# Mutating a nanobody against a response regulator

The target is a response regulator from the Patescibacteria group.

Target sequence: MDKNVFLIEDDRFLREMLSQKLSEQKIKVDVAMDGKTALEMVKTIKPDLVLSDLLLPDVDGFDILAEIQKNPNFANVPVLVLSNLDRMEDIKRAKDLGAKDFMVKSNFTSNEIVAKVKEFLKI

Starting nanobody, numbered sequentially along the chain: QVQLQESGGGLVQAGGSLRLSCVASGRSISNLLSVWFRQAPGKERKFVAAIFDNFALYAESVKGRFTISRDNAKNTVHLQMNSLKPEDTAVYYCHSRLLFRKDGYWGKGTQVTVSS

Backbone model:
């Protein structure tokens, strides 16, 4: 049975590229392209993994992590952060809010990001 | 300093083909996201195609007709445009940026005119 990733990313090219690469691995992708959409989708979606940026145009990405952390539908859903934020306090704050890993965008290729997702999906 | 120069535009009849080139200088494009945009008179600049590494993305209106490619040895990005329609008439701009940054470098554009 196919796994499902909830991708929160406002950059069109990165969003489309990651969605396609994940789909090539038989992973379904649900997308939110801004924080407001992400917060609405959190109310009803049941993904196997969340892949989230924190730098969004409209809301604080840490508020999205907090909403996910308190939602029982996400209790066993790994949350991976993919962000340009690289300060230790931001990384620590994301992990305190339940993120299982924090990937600084400039340190990873698209293939490495997909491999990380597959690792946490155990596939 | 990255500089981009487009070429290959011109006048072509509907159904015809053109090949656009964008030559970069000052930096290798091998690690950049390369994008083609187009702008018809009085309209907003619109996405046409992008390439990063071996991944290409196309606007729906050109999918199947246009192919973006990259020649790293010549530091050049190409846009092969087949089955051209009058609606493809526009100035075509080359854009290059780092994958995770939205700002970047723009060429000055090349005119493509498709006559019926």
């Amino acid at each position: 049975m196919d796994k499902n990733v909830f991708l929160i990313e406002d950059d069109r090219f990165l969003r489309e590229m990651l969605s396609q690469k994940l789909s090539e691995q038989k992973i379904k992708v649900d997308v939110a392209m801004d924080g407001k959409t992400a917060l609405e989708m959190v109310k009803t979606i049941k993904p196997d993994l969340v892949l989230s940026d924190l730098l969004l145009p409209d809301v604080d990405g840490f508020d999205i992590l907090a909403e996910i952390q308190k939602n029982p539908n996400f209790a066993n859903v790994p949350v991976l952060v993919l962000s340009n934020l690289d300060r230790m306090e931001d990384i620590k704050r994301a992990k305190d809010l339940g993120a299982k890993d924090f990937m600084v965008k400039s340190n990873f290729t698209s293939n490495e990001i997909v491999a990380k997702v597959k690792e946490f999906l155990k596939i | 300093q990255v500089q981009l120069q487009e070429s290959g535009g011109g006048l072509v009849q509907a159904g015809g083909s053109l090949r656009l080139s964008c030559v970069a200088s000052g930096r290798s494009i091998s690690n950049l996201l390369s994008v083609w945009f187009r702008q018809a008179p009085g309209k907003e600049r619109k996405f046409v195609a992008a390439i990063f590494d071996n991944f290409a993305l196309y606007a729906e209106s050109v999918k199947g007709r246009f192919t973006i490619s990259r020649d790293n040895a010549k530091n050049t990005v190409h846009l092969q445009m087949n089955s051209l329609k009058p609606e493809d008439t526009a100035v075509y701009y080359c854009h290059s940026r780092l994958l995770f940054r939205k700002d970047g470098y723009w060429g000055k554009g090349t005119q493509v005119t498709v006559s019926s």

All structures and outcomes here come from computational prediction of the interface, not from measurement.

## Round 1: F55Y

Does F55Y, in CDR2, retain, exceed or fall short of the starting design's predicted binding?

Result: It exceeds it and becomes the running best. The binder's Phe55 lies against target Phe13, Met17 and Gln20. Tyrosine gives up Phe13 but reaches Lys21 and hydrogen-bonds to Glu24, so its hydroxyl probably suits this polar stretch of helix. The binder's Leu99 and Phe100 also pick up target Leu14 and Ile113, respectively.

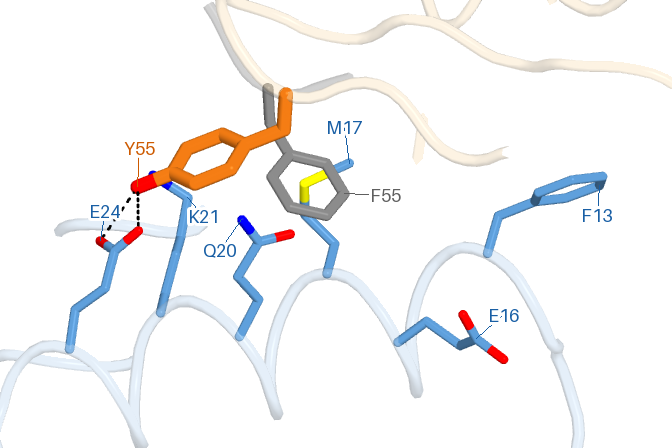
F55Y, with the old side chain gray, the new one orange, and target residues including Gln20, Lys21 and Glu24 blue. Throughout, dashed lines are the polar contacts of just the one model drawn; the text counts only contacts that most of the models share.

## Round 2: R97K

How does R97K, in CDR3, affect the computed favourability of binding?

Result: It drops sharply. The binder's Arg97 forms a salt bridge with target Asp11. Lysine keeps the charge but may lack the necessary reach or hydrogen-bonding geometry, though the variant cannot be placed reliably enough to tell.

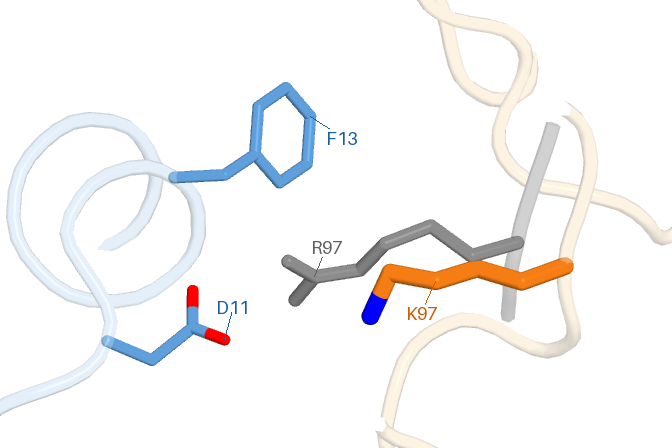
R97K beside target Asp11 and Phe13.

## Round 3: F100L

Does F100L, in CDR3, enhance predicted binding?

Result: Yes, greatly, and it is carried forward. The binder's Phe100 touches target Leu14, Lys105 and Ile113, with a backbone hydrogen bond to Asn84. Leucine loses that bond, keeps the other contacts and adds Leu82 and Thr109. A branched aliphatic chain appears to fit here better than a flat ring.

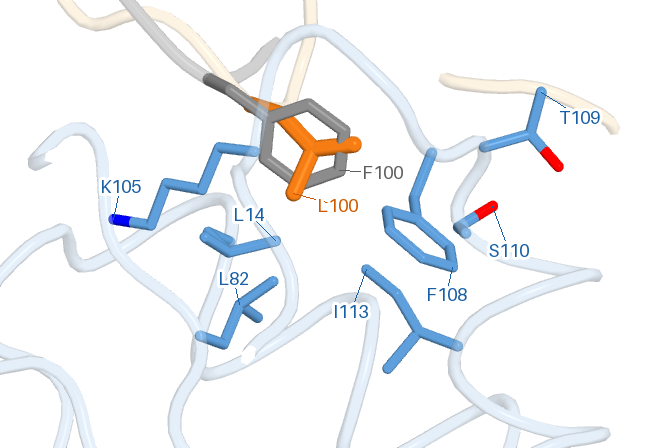
F100L among target Leu14, Leu82, Lys105, Thr109 and Ile113.

## Round 4: L100V

For modelled binding, is L100V an upgrade or a downgrade?

Result: A downgrade. Valine keeps target Lys105 but loses Leu14, Leu82, Thr109 and Ile113. One carbon smaller than leucine, it seems too short to reach them.

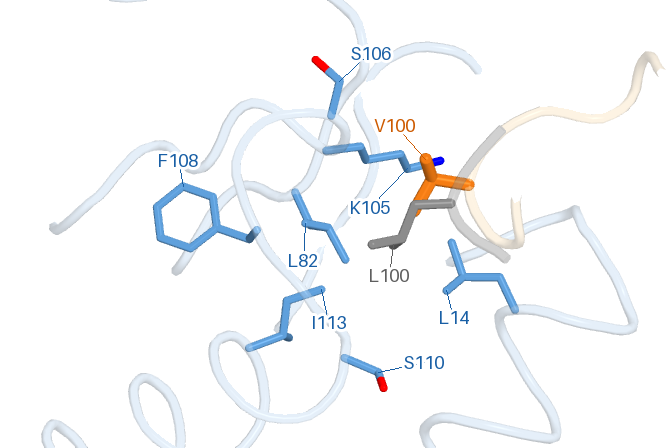
L100V with target Leu14, Leu82, Lys105 and Ile113.

## Round 5: F52L

Gain, loss or no change from F52L in CDR2?

Result: A predicted loss. The binder's Phe52 spans target Met17 and Lys21, whereas leucine meets only Met17. The ring's broader surface is probably useful here.

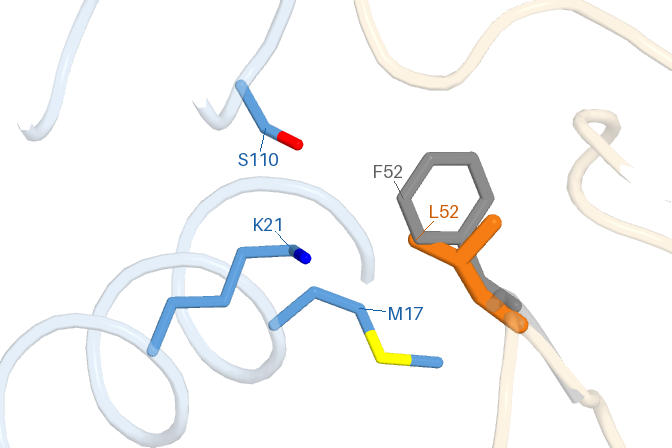
F52L near target Met17 and Lys21.

## Round 6: Y55F, L57T and R101L

With Y55F and L57T in CDR2 and R101L in CDR3, does predicted binding match, exceed or fall short of the running best?

Result: It falls far short, and no dependable binding arrangement emerges. In the running best, Tyr55 hydrogen-bonds to target Glu24, Leu57 rests on target Glu16 and Met17, and Arg101 just grazes target Ser106. Removing the hydroxyl and shrinking the leucine could both hurt, but this round cannot separate the mutations.

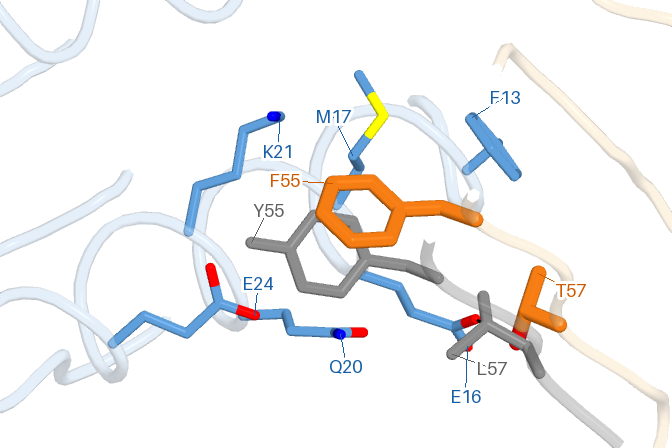
Y55F and L57T with target Glu16, Met17, Gln20 and Glu24.

## Round 7: L57I

What does L57I do to the computed favourability of binding?

Result: It is essentially unaffected, so the binder keeps Leu57. Isoleucine preserves the contacts with target Glu16 and Met17 and adds Phe13. An extra contact need not make a better design.

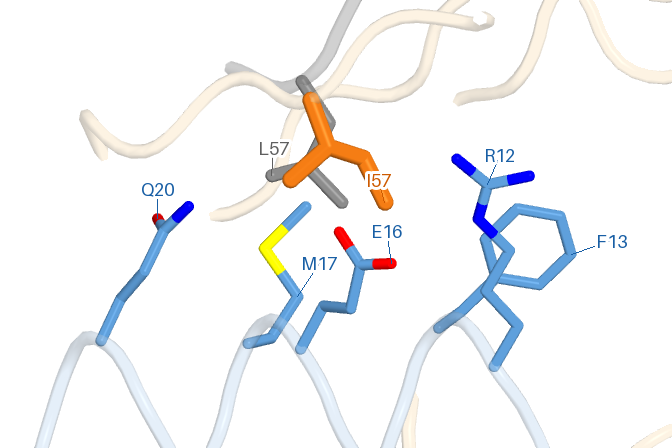
L57I beside target Phe13, Glu16 and Met17.

## Round 8: Y55F

Is Y55F alone expected to enhance binding?

Result: No, it greatly reduces predicted binding. Phenylalanine still meets target Met17 and Gln20 but loses Lys21 and the hydrogen bond to Glu24, while the binder's Leu100 loses target Thr109. Only a hydroxyl has been removed, which supports the inference from round 1.

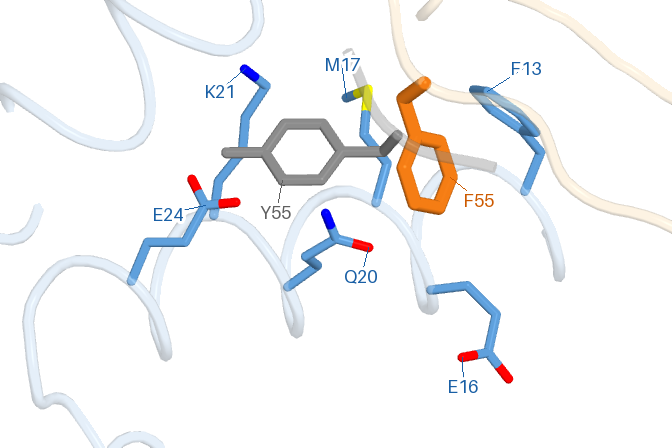
Y55F with target Met17, Gln20, Lys21 and Glu24.

## Round 9: L57I, L99Y and L100R

Is combining L57I with the CDR3 mutations L99Y and L100R an upgrade or a downgrade?

Result: A severe predicted downgrade, with no trustworthy placement on the target. Beforehand, the binder's Leu99 covers target Phe13, Leu14 and Met17, while its Leu100 lies by target Leu14, Ile113 and Lys105. Since L57I alone is neutral, suspicion falls on the other two. Tyrosine may be too bulky, and arginine would bring positive charge among hydrophobic residues and a lysine.

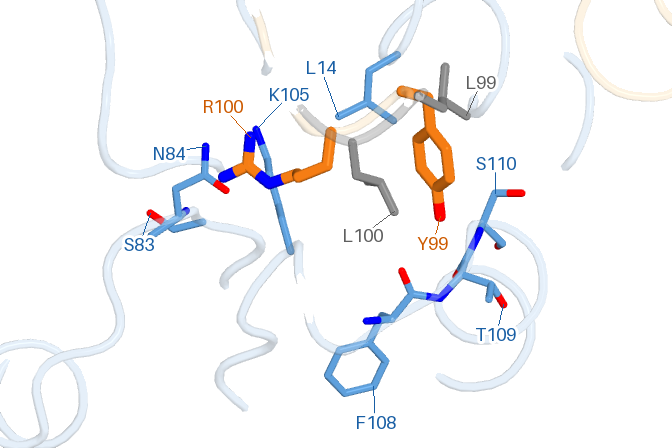
L99Y and L100R laid onto the earlier design's pose, near target Leu14, Asn84 and Lys105.

## Round 10: L57V

Does L57V bring a gain, a loss or no change?

Result: A large loss in modelled binding. Valine holds on to target Met17 but loses Glu16. Leucine and isoleucine both reach Glu16, suggesting that length matters more here than branching.

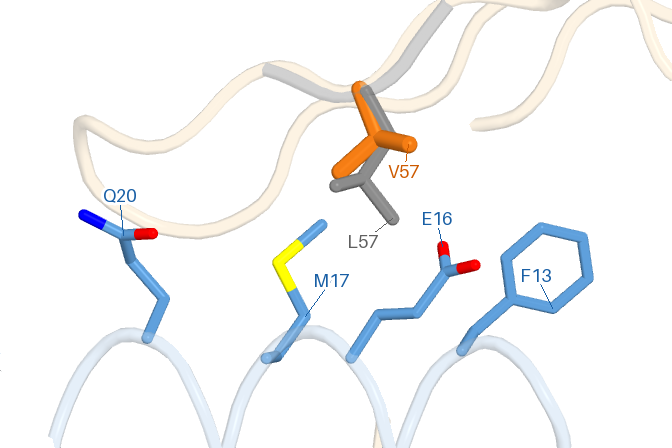
L57V near target Glu16 and Met17.

## Round 11: L99V

Does L99V retain, exceed or fall short of the running best's predicted binding?

Result: It falls far short. The binder's Leu99 nestles against target Phe13, Leu14 and Met17, but valine reaches only Met17, probably leaving this hydrophobic patch poorly covered.

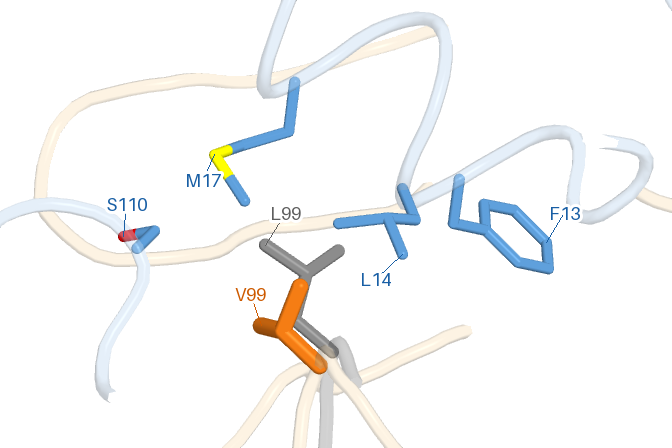
L99V with target Phe13, Leu14 and Met17.

## Round 12: A56T, K102P and D103E

How do A56T in CDR2 and K102P and D103E in CDR3 affect the computed favourability of binding?

Result: It goes up, and all three join the running best. The binder's Ala56 only brushes target Gln20, whereas Thr56 makes a backbone hydrogen bond to it. Its Lys102 forms a salt bridge with target Asp10 and leans on Asp11; proline keeps just a faint touch on Asp11. Binder position 103 has no stable target contact either way, and binder Leu57 loses target Met17.

The new hydrogen bond or a loop stiffened by proline might outweigh the losses, but no single mutation can be credited.

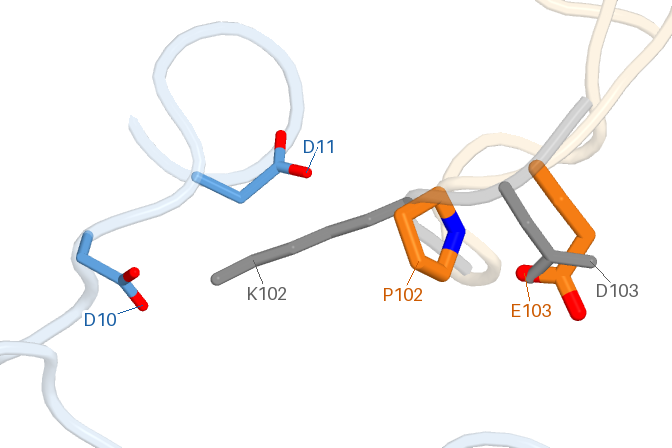
K102P and D103E with target Asp10 and Asp11.

## Round 13: F52D, Y55F and L100F

Do F52D, Y55F and L100F together enhance predicted binding?

Result: No, they reduce it sharply. The binder's Asp52 loses the ring's contacts with target Met17 and Lys21, and its neighbour Asp53 loses a salt bridge to that lysine. Binder Phe55 cannot hydrogen-bond to target Glu24, and binder Phe100 trades target Thr109 for a backbone hydrogen bond to Asn84. With two earlier gains reversed, the share due to F52D is unknown.

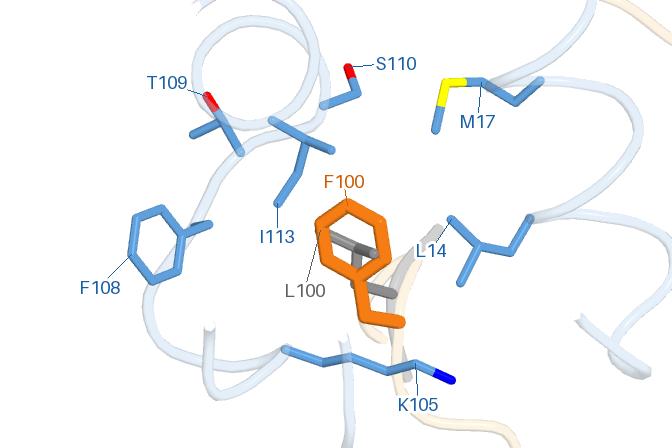
L100F among target Leu14, Lys105, Thr109 and Ile113.

## Round 14: L33V

For expected binding, is L33V in CDR1 an upgrade or a downgrade?

Result: A downgrade. The binder's Leu33 presses on target Phe13, while the shorter valine makes no lasting contact. The binder's Arg97 now touches that ring, apparently without making up the difference.

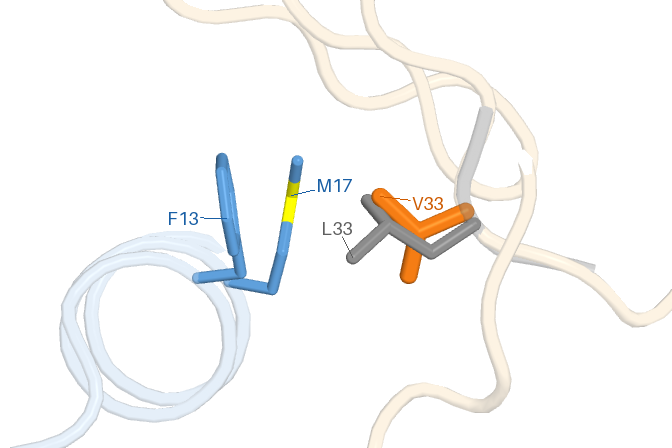
L33V near target Phe13 and Met17.

## Round 15: L33V, Y55F and L100F

Gain, loss or no change from L33V, Y55F and L100F together?

Result: A large predicted loss. Binder Val33 does reach target Phe13 this time. Binder Phe55 exchanges target Lys21 and Glu24 for Phe13, Glu16 and Met17, and binder Phe100 again trades target Thr109 for Asn84.

Elsewhere, binder Arg101 meets target Asn84, and target Phe13 gains the binder's Phe52 but loses its Val35, Phe37 and Phe47. The interface seems to shift, and any of the mutations may contribute.

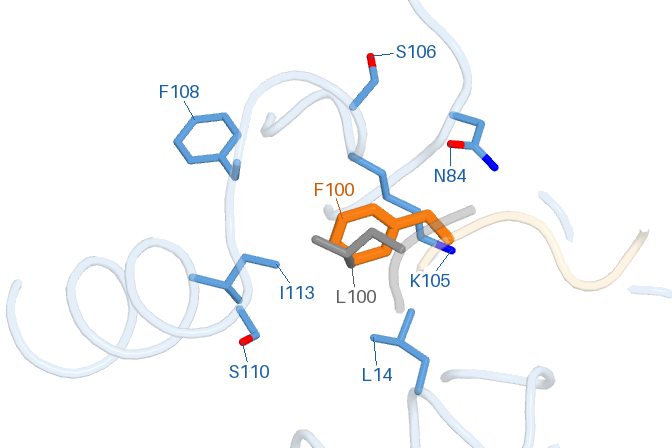
L100F with target Leu14, Asn84, Lys105 and Ile113.

## Round 16: L57I

With the round 12 mutations in place, does L57I retain, exceed or fall short of the running best's predicted binding?

Result: It roughly retains it, and the running best stands. The binder's Leu57 now contacts target Phe13 and Glu16, while isoleucine contacts Glu16 and Met17. Reaching Glu16 is again the common feature.

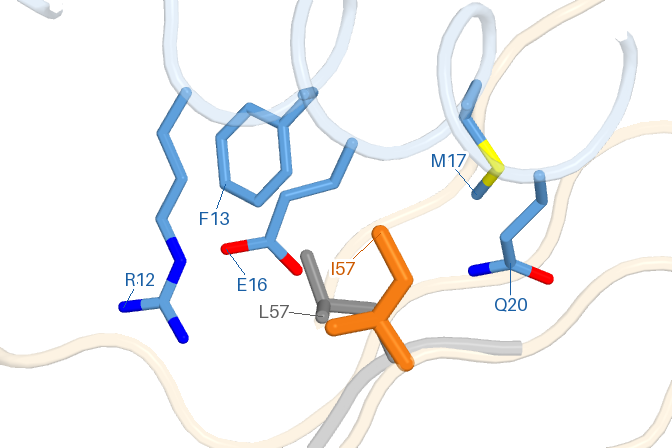
L57I alongside target Phe13, Glu16 and Met17.

## What does this target want from a binder?

The best design overall carries F55Y, A56T, F100L, K102P and D103E. It is predicted to bind far better than the start, with moderate confidence in the modelled interface.

Final sequence: QVQLQESGGGLVQAGGSLRLSCVASGRSISNLLSVWFRQAPGKERKFVAAIFDNYTLYAESVKGRFTISRDNAKNTVHLQMNSLKPEDTAVYYCHSRLLLRPEGYWGKGTQVTVSS

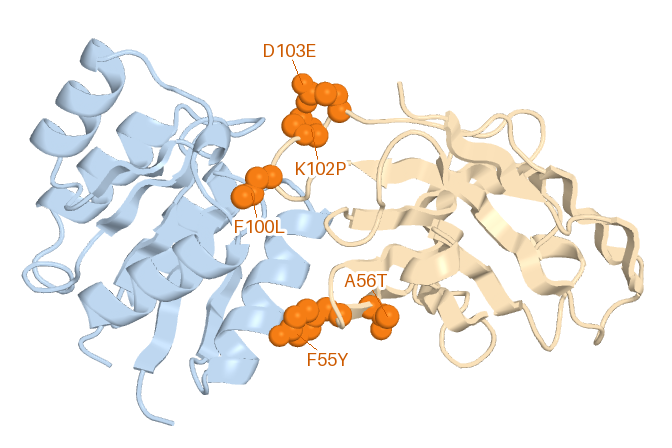
The final complex, with the target pale blue, the binder pale orange and side chains that differ from the start as orange spheres.

The predictions favour a hydrophobic surround for target Phe13, supplied by the binder's Leu33, Val35, Phe37, Phe47, Ala50, Leu57 and Leu99. Beside it, they prefer phenylalanine at binder position 52, across target Met17 and Lys21, and leucine at binder position 100, against target Leu14 and Ile113. Binder position 57 accepts leucine or isoleucine.

Among polar contacts, they favour binder Tyr55 hydrogen-bonded to target Glu24 and binder Arg97 paired with target Asp11. The binder's Asp53 and Thr56 add links to target Lys21 and Gln20, though neither is tested alone.

The predictions disfavour shortening the binder's leucines at 33, 57, 99 or 100 to valine, removing the ring at 52 or the hydroxyl at 55, and placing lysine at 97 or phenylalanine at 100.